Designing a minibinder against a bacterial MPN domain-containing protein

The site on this bacterial MPN domain-containing protein posed a problem of mixed chemistry. Nonpolar and aromatic side chains, spread over helices and loops, lay among charged and polar groups. A binder had to cover the greasy parts without stranding a charge or a hydrogen-bonding group away from water.

Target sequence: MKKSVLVISKEHIDFVGKHGEEAYPGEACGIILGHIEDKEDGIFFITKDLKRAKNLSDNPLRFYLDPKDFLQIQEEADKNGLEIIGIYHTHPDHPPIASQYDLESAIEGLFYLILSILGGKPANFKGWVLDQESKVRKFVESEVRVIK

The starting design, a helical minibinder of 93 residues: SKYRIAVQYASNFLEQIKGDPDKSFDVHMILLEGKELLIEVLKEYIAELEEQIANGENPGKVEEIKEDIEESKEFLVQTKAEYKELYDEIFNN

Predicted structure:
């Protein structure tokens, strides 16, 4: 199976962190826009823009990204020649490990970026994609390549 | 396709909300709005797939695309029925 890599700038990682700080102790979520490049050495999710989305959940164990935001962001991305390539969300006071809820909601072909907010401050982050070759539905930890 | 992802997203959203133990009016309204969105994106997805066939796109996958259209049409009919039932439960009960 080819590796998957999210290519994302430090500025965009900081964007996610700031959103997570503002949402703390709740979960922040949003959409990663860009292009997907399928190369011999991997599948590259090239980040060009990020859009915040409203989390409709009052439950601290899950997030519900507002579907009206999803559609609006998709329409705006089309106008700019971009596509939805992933989803980000934050884990307040928990490691950036995909939950069972994250796995159940996941969409094949999208990159999932999870960033921890520990005590209200941005901390570490991890990337995840659905395993397309296993009979068992599971996430595979995938590289997040931070560029300038 | 963009509408395939939108349909999958709306469908996943509805399954998660449906499983939420909170049955408040606000949750029911969110569920109703989610069904309305799913109806909208299903119509667009079906139109996109029908256009692909009409334009001769993906000729090696025509039967797969036709199956997807039929499944999506059945899903659309079911979703419309569920929307009406939920709407009546909220406003006409």
């Amino acid at each position: 199976m080819k590796k998957s890599v999210l290519v994302i700038s430090k500025e965009h990682i900081d964007f996610v962190g700031k959103h997570g700080e503002e949402a703390y102790p709740g979960e922040a979520c949003g959409i990663i826009l860009g292009h997907i490049e399928d190369k011999e050495d991997g599948i590259f999710f090239i980040t060009k823009d990020l859009k915040r989305a409203k989390n409709l959940s009052d439950n601290p164990l899950r997030f519900y990204l507002d579907p009206k935001d999803f559609l609006q962001i998709q329409e705006e991305a089309d106008k700019n020649g971009l596509e939805i390539i992933g989803i980000y969300h934050t884990h307040p006071d928990h490691p950036p490990i995909a939950s069972q809820y994250d796995l159940e909601s996941a969409i094949e072909g999208l990159f999932y970026l999870i960033l921890s907010i520990l005590g209200g401050k941005p901390a570490n982050f991890k990337g995840w994609v659905l395993d397309q070759e296993s009979k068992v539905r599971k996430f595979v930890e995938s590289e997040v390549r931070v560029i300038k | 396709s963009k509408y395939r992802i939108a349909v999958q997203y709306a469908s996943n959203f509805l399954e998660q909300i449906k499983g939420d133990p909170d049955k408040s009016f606000d949750v029911h309204m969110i569920l109703l709005e989610g069904k309305e969105l799913l109806i909208e994106v299903l119509k667009e997805y079906i139109a996109e797939l029908e256009e692909q066939i009409a334009n001769g796109e993906n000729p090696g996958k025509v039967e797969e695309i036709k199956e997807d259209i039929e499944e999506s049409k059945e899903f659309l009919v079911q979703t419309k029925a569920e929307y009406k039932e939920l709407y009546d439960e909220i406003f006409n009960n």

All structures and outcomes here were predicted by computation, and none was tested at the bench. Each trial was made from the running best and compared with it. Substitutions always refer to the binder.

Trial 1. Y9K made the modelled interface deteriorate sharply. In the binder's first helix, Tyr9 had lain against the target's Leu65, Pro67, Phe70 and Ile107 and hydrogen-bonded to the Leu65 backbone. The lysine variant could not be placed with confidence. Trading a broad ring for a flexible, charged chain probably suited this nonpolar patch poorly, and the starting design remained the running best.

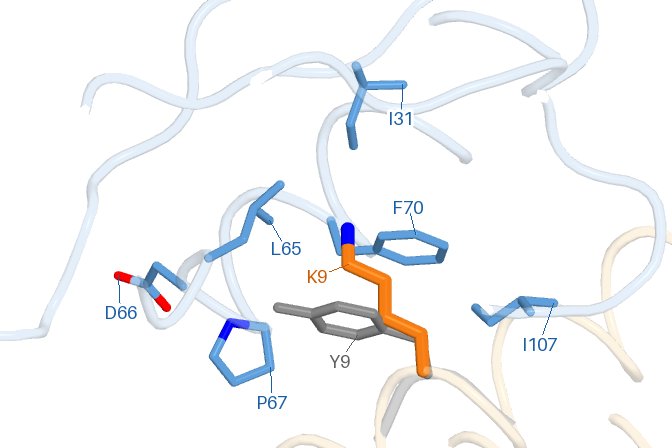
Y9K laid onto the earlier design's pose near target Leu65, Pro67, Phe70 and Ile107, with the old side chain gray, the new one orange and target residues blue. Throughout, dashed lines are the polar contacts of just the one model drawn; the text counts only contacts that most of the models share.

Trial 2. E40A left the modelled interface essentially unchanged and was not kept. Glu40, in the second helix, had been close to the like-charged target Glu75, whereas alanine made no lasting contact. Elsewhere, binder Phe25 settled against target Tyr64. The repulsion may have cost little, as often happens when water screens surface charges.

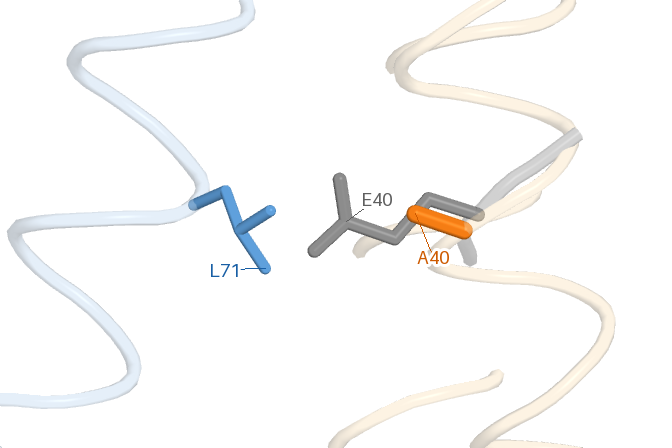
E40A shown beside target Leu71.

Trial 3. Q8Y underperformed in silico and was dropped. Gln8, in the first helix, had rested on target Ile107. A ring might seem a natural partner for isoleucine, but no reliable pose emerged with tyrosine. It may have been too bulky or rigid here, although no contacts were available to show this.

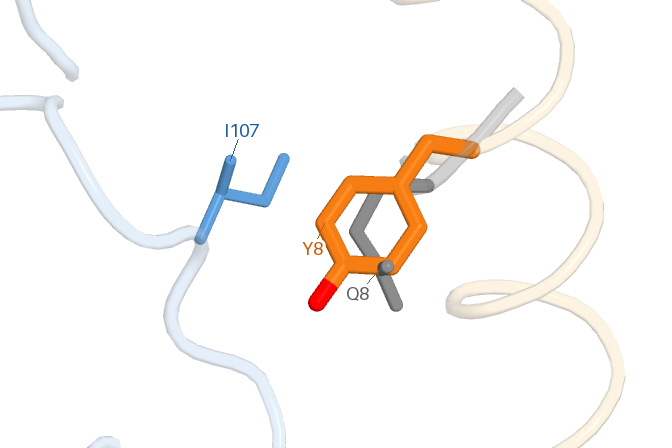
Q8Y shown beside target Ile107.

Trial 4. R4D and D20Y together were computed to be unfavorable, and neither was retained. Arg4, in the first helix, had no persistent target partner, while the loop residue Asp20 had hydrogen-bonded to target Tyr64. The variant's placement was uncertain. Losing the carboxylate that accepted this bond was a plausible cause, but the charge reversal at position 4 could also have contributed.

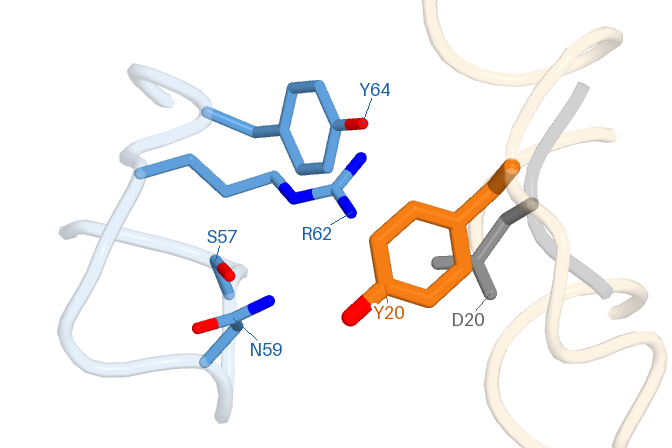
D20Y shown with target Ser57, Asn59, Arg62 and Tyr64.

Trial 5. Y3R performed about as well in silico as the running best, which stayed in place. Near the start of the first helix, Tyr3 had only grazed target Gln74, whereas arginine formed a salt bridge with target Asp78. Binder Ile30 also met target Leu56, and binder Glu44 approached the like-charged target Glu75. An exposed salt bridge may have offered little, or the new repulsion may have offset it.

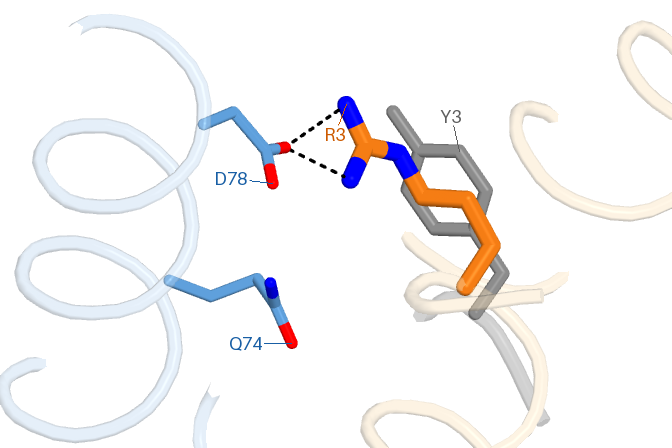
Y3R shown with target Gln74 and Asp78.

Trial 6. I5L with Y9F was computed to be roughly neutral and was not adopted. Leu5 kept the contact that Ile5 had made with target Phe70 and also reached target Ile84 and Ile107. Phe9 preserved the tyrosine's nonpolar contacts but lacked its hydrogen bond to the target's Leu65 backbone. Set beside Y9K, this suggested that the ring mattered more than the hydroxyl, though the wider reach of Leu5 could have masked a loss.

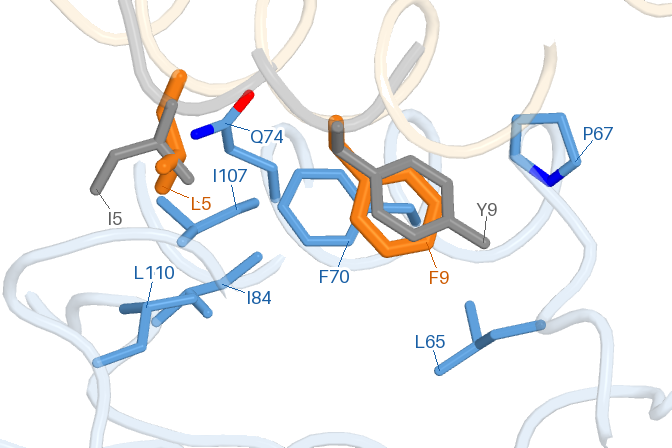
Y9F and I5L shown with target Leu65, Pro67, Phe70, Ile84 and Ile107.

Trial 7. With I5V, F13Y and I30F, the modelled interface deteriorated greatly, and the set was discarded. In the first helix, Ile5 had contacted target Phe70, and Phe13 had covered target Leu56 and Pro67. Ile30, in the second helix, had just brushed Leu56. No trustworthy pose was found. Shrinking one side chain while enlarging those near Leu56 may have spoiled the fit, but the effects could not be separated.

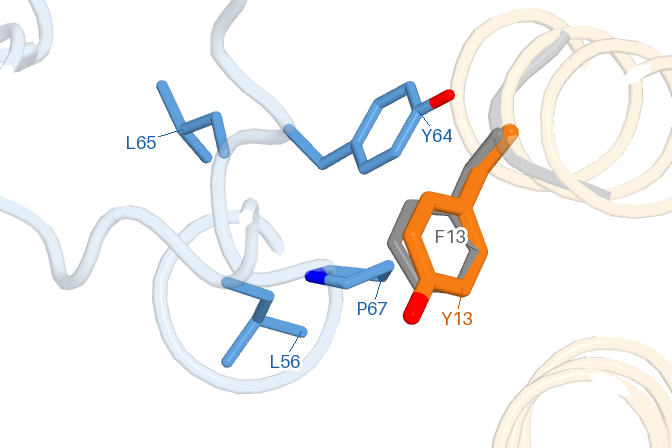
F13Y shown with target Leu56, Tyr64, Leu65 and Pro67.

Trial 8. The pair K2Y and I5A underperformed in silico and was set aside. Lys2 had lain against target Asp78 and made a hydrogen bond involving backbone with target Gln74, while Ile5 had covered target Phe70. The variant had no dependable placement. Alanine would probably have left Phe70 less covered, and tyrosine removed a positive charge near an acid, so either could have been responsible.

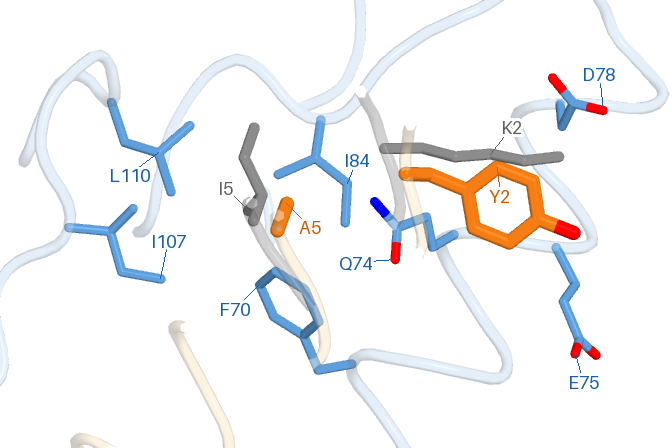
K2Y and I5A shown with target Phe70, Gln74, Asp78 and Ile107.

Trial 9. Q16E combined with E33M was computed to be unfavorable and went no further. Gln16, in the first helix, had rested on target Tyr64 and Ser105, and Glu33, in the second, had formed a salt bridge with target Lys68. The binder's position became uncertain. Methionine could not replace that ion pair, and Glu16 may have brought an unwelcome charge toward target Glu104.

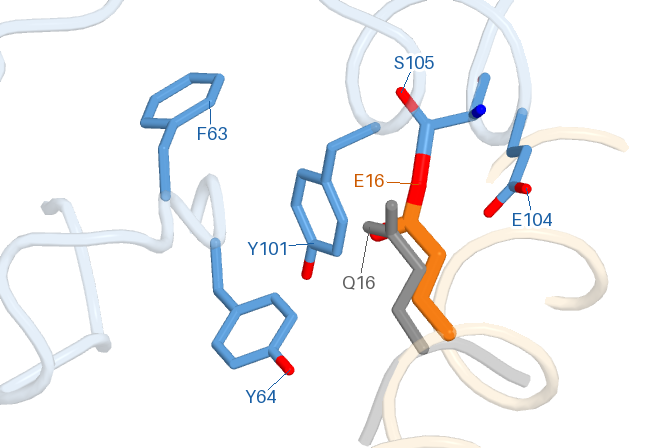
Q16E shown with target Tyr64, Tyr101, Glu104 and Ser105.

Trial 10. F13Y on its own caused the modelled interface to deteriorate and was rejected. Phe13 had sat on target Leu56 and Pro67, and the tyrosine variant gave no convincing pose. Only a hydroxyl had been added, which suggested that this spot lacked either room or a polar partner for it. The loss was smaller than in trial 7, so I5V, I30F or both had probably added to that one.

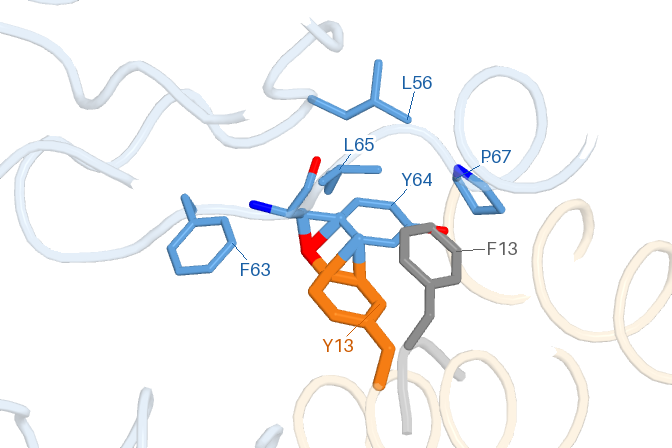
F13Y shown with target Leu56, Phe63, Tyr64, Leu65 and Pro67.

Trial 11. A6Y, N12I and V62E together improved the modelled interface greatly, giving a new running best. In the first helix, Ala6 had hardly reached target Phe70 and Gln74, whereas Tyr6 spread across target Pro67, Phe70 and Leu71. Ile12 leaned on target Ser105, replacing the hydrogen bond from Asn12 to its backbone. Position 62, in the third helix, made no regular target contact before or after, and binder Leu37 lost contact with Pro67. Fuller coverage of nonpolar surface seemed the likeliest explanation, but no substitution was tested alone.

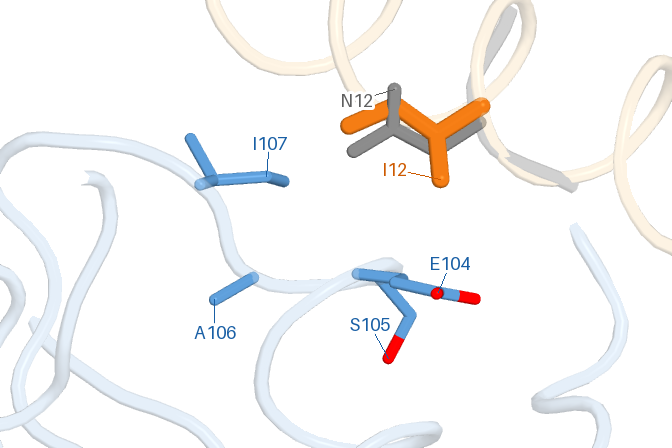
N12I shown with target Glu104, Ser105, Ala106 and Ile107.

Trial 12. The variant with R4K and I17V outperformed the running best in silico and replaced it. Lys4, like the arginine before it, had no stable target contact. Val17, in the first helix, lay against target Tyr64 as Ile17 had, and binder Ile30 gained contact with target Leu56. The smaller valine may have let the helices settle closer, though the gain belonged to the pair.

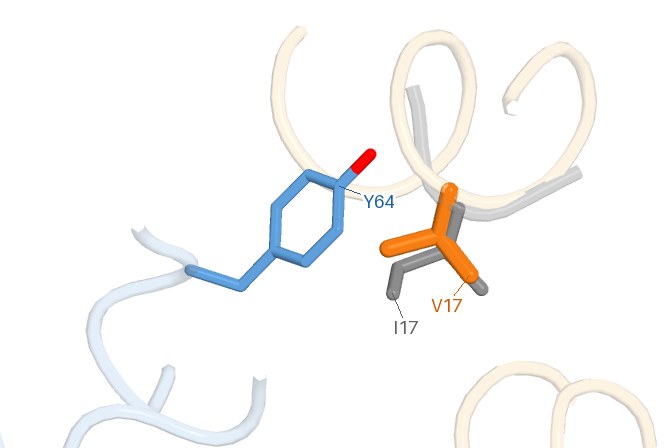
I17V shown beside target Tyr64.

Trial 13. K23A was computed to be unfavorable, so the lysine stayed. Neither side chain at this loop position engaged the target consistently, yet binder Ile30 lost its contact with target Leu56. The effect was presumably indirect, perhaps through the shape of the loop leading into the second helix.

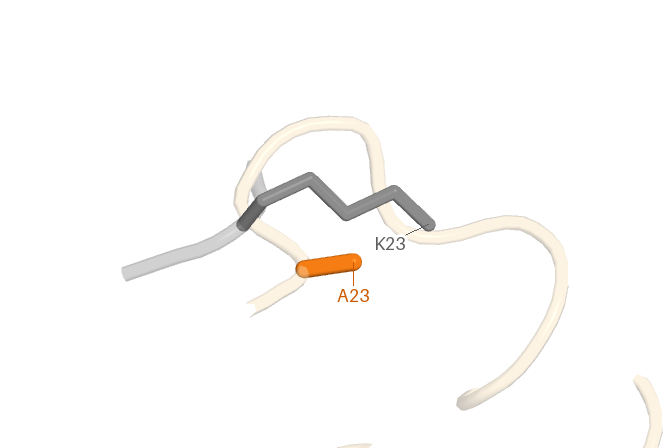
K23A, with no target residue close enough to be drawn.

Trial 14. Under F13M and G34S the modelled interface deteriorated, and both were left behind. In the running best, Phe13 spanned target Leu56, Tyr64 and Pro67, of which Met13 kept only Pro67. In the second helix, Gly34 had made no sustained contact, and Ser34 merely skimmed Pro67. A flexible chain probably filled the space less well than the ring, although the added bulk of serine could also have mattered.

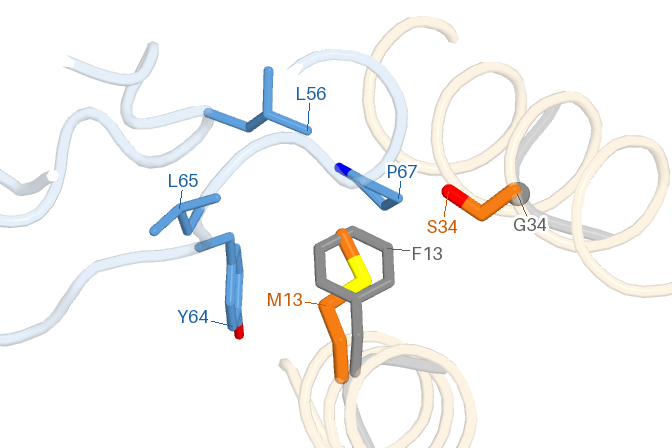
F13M and G34S shown with target Leu56, Tyr64, Leu65 and Pro67.

Trial 15. V27T was computed to be favorable and was carried into the running best. Neither valine nor threonine at this second-helix position made a lasting target contact, so the contacts did not explain the gain. Threonine has a similar shape with a hydroxyl in place of a methyl, which may have suited the local environment within the binder.

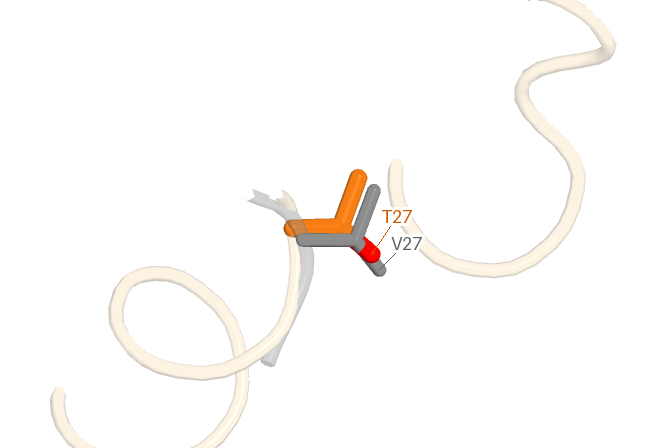
V27T, with no target residue near enough to appear.

Trial 16. L38I underperformed in silico by a wide margin and was not kept. Position 38, in the second helix, had no steady target partner in either form, and a new salt bridge between binder Asp20 and target Arg62 did not account for a loss. Isoleucine branches closer to the backbone than leucine and may have disturbed the helix or the binder's internal packing.

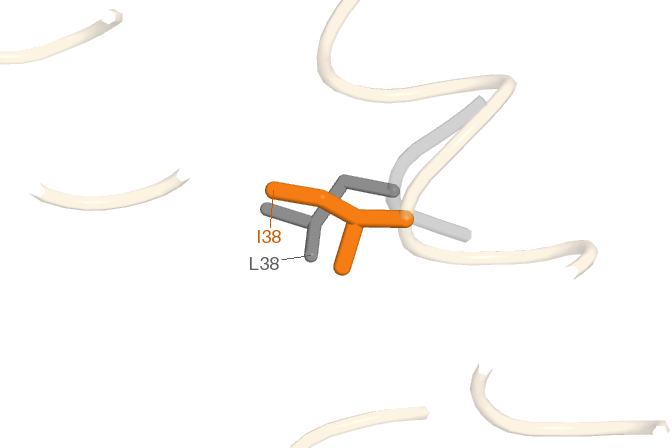
L38I, with no target residue within drawing range.

Trial 17. F13M and G34S, now on the running best containing Thr27, were computed to be unfavorable and were again dropped. Met13 retained target Tyr64 and Pro67 but not Leu56, and Ser34 only grazed Pro67. Binder Leu37 gained contact with Pro67, while binder Phe25 left Tyr64. Both trials of this pair lost the contact between position 13 and Leu56, making it a plausible common cause.

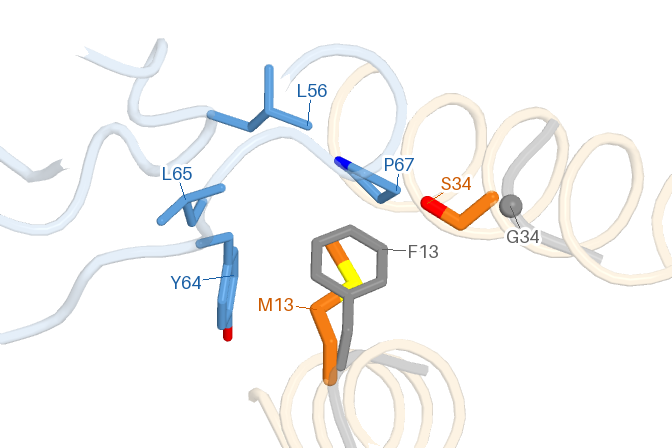
F13M and G34S shown among target Leu56, Tyr64, Leu65 and Pro67.

Trial 18. K23A, also repeated with Thr27 present, underperformed in silico, and Lys23 was retained. The loop position again made no regular target contact, and binder Asp20 gained a salt bridge with target Arg62. The contacts did not explain the loss, but its recurrence pointed to a role for lysine in the binder's own structure or charge.

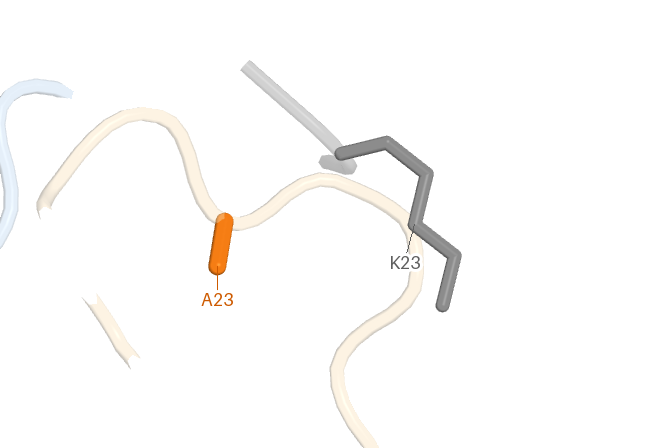
K23A with the old binder laid onto the new pose and no target residue close enough to be drawn.

The overall best design came from trial 15 and carried R4K, A6Y, N12I, I17V, V27T and V62E. It far outperformed the starting design in silico, and its interface was predicted with confidence.

Final sequence: SKYKIYVQYASIFLEQVKGDPDKSFDTHMILLEGKELLIEVLKEYIAELEEQIANGENPGKEEEIKEDIEESKEFLVQTKAEYKELYDEIFNN

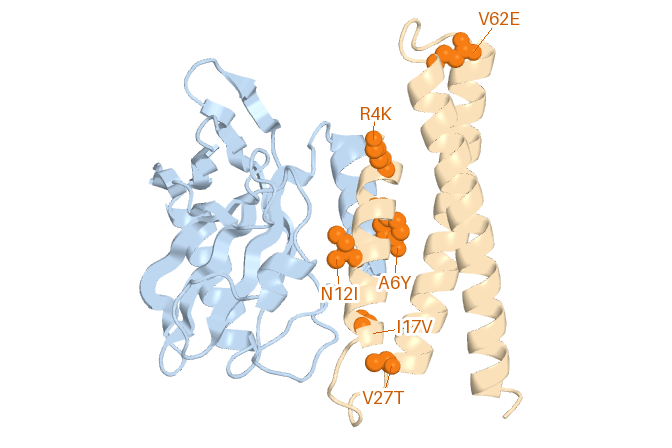
The final complex, with the target pale blue, the binder pale orange and side chains that differ from the start as orange spheres.

The predictions favored a nonpolar, largely aromatic face on the binder's first helix. Tyr6 covered target Pro67, Phe70 and Leu71, while Tyr9 covered target Leu65, Pro67, Phe70 and Ile107 and bonded to the Leu65 backbone. Phenylalanine was tolerated at position 9 when accompanied by Leu5. Position 13 did best with phenylalanine, spanning target Leu56, Tyr64 and Pro67. Aliphatic side chains completed this face, with Ile5 on target Phe70 and Leu110, Ile12 on target Ser105, and Val17 on target Tyr64.

Around that center, binder Phe25 also lay on target Tyr64, Ile30 on target Leu56, and Leu37 and Val41 on target Leu71. The favored design kept polar partners at the edges: binder Lys2 with target Gln74, binder Gln16 and Asp20 with target Tyr64, and binder Glu33 with target Lys68. These were only changed in combinations, so their individual worth remained uncertain.

The predictions disfavored lysine at binder position 9, tyrosine at 8 or 13, methionine at 13 paired with serine at 34, and combinations that shrank position 5. Adding a peripheral salt bridge or removing a like-charge pairing brought no computed gain. Away from the target, the predictions favored Lys23, Thr27 and Leu38, and argued against treating a position as free to change simply because it made no contact.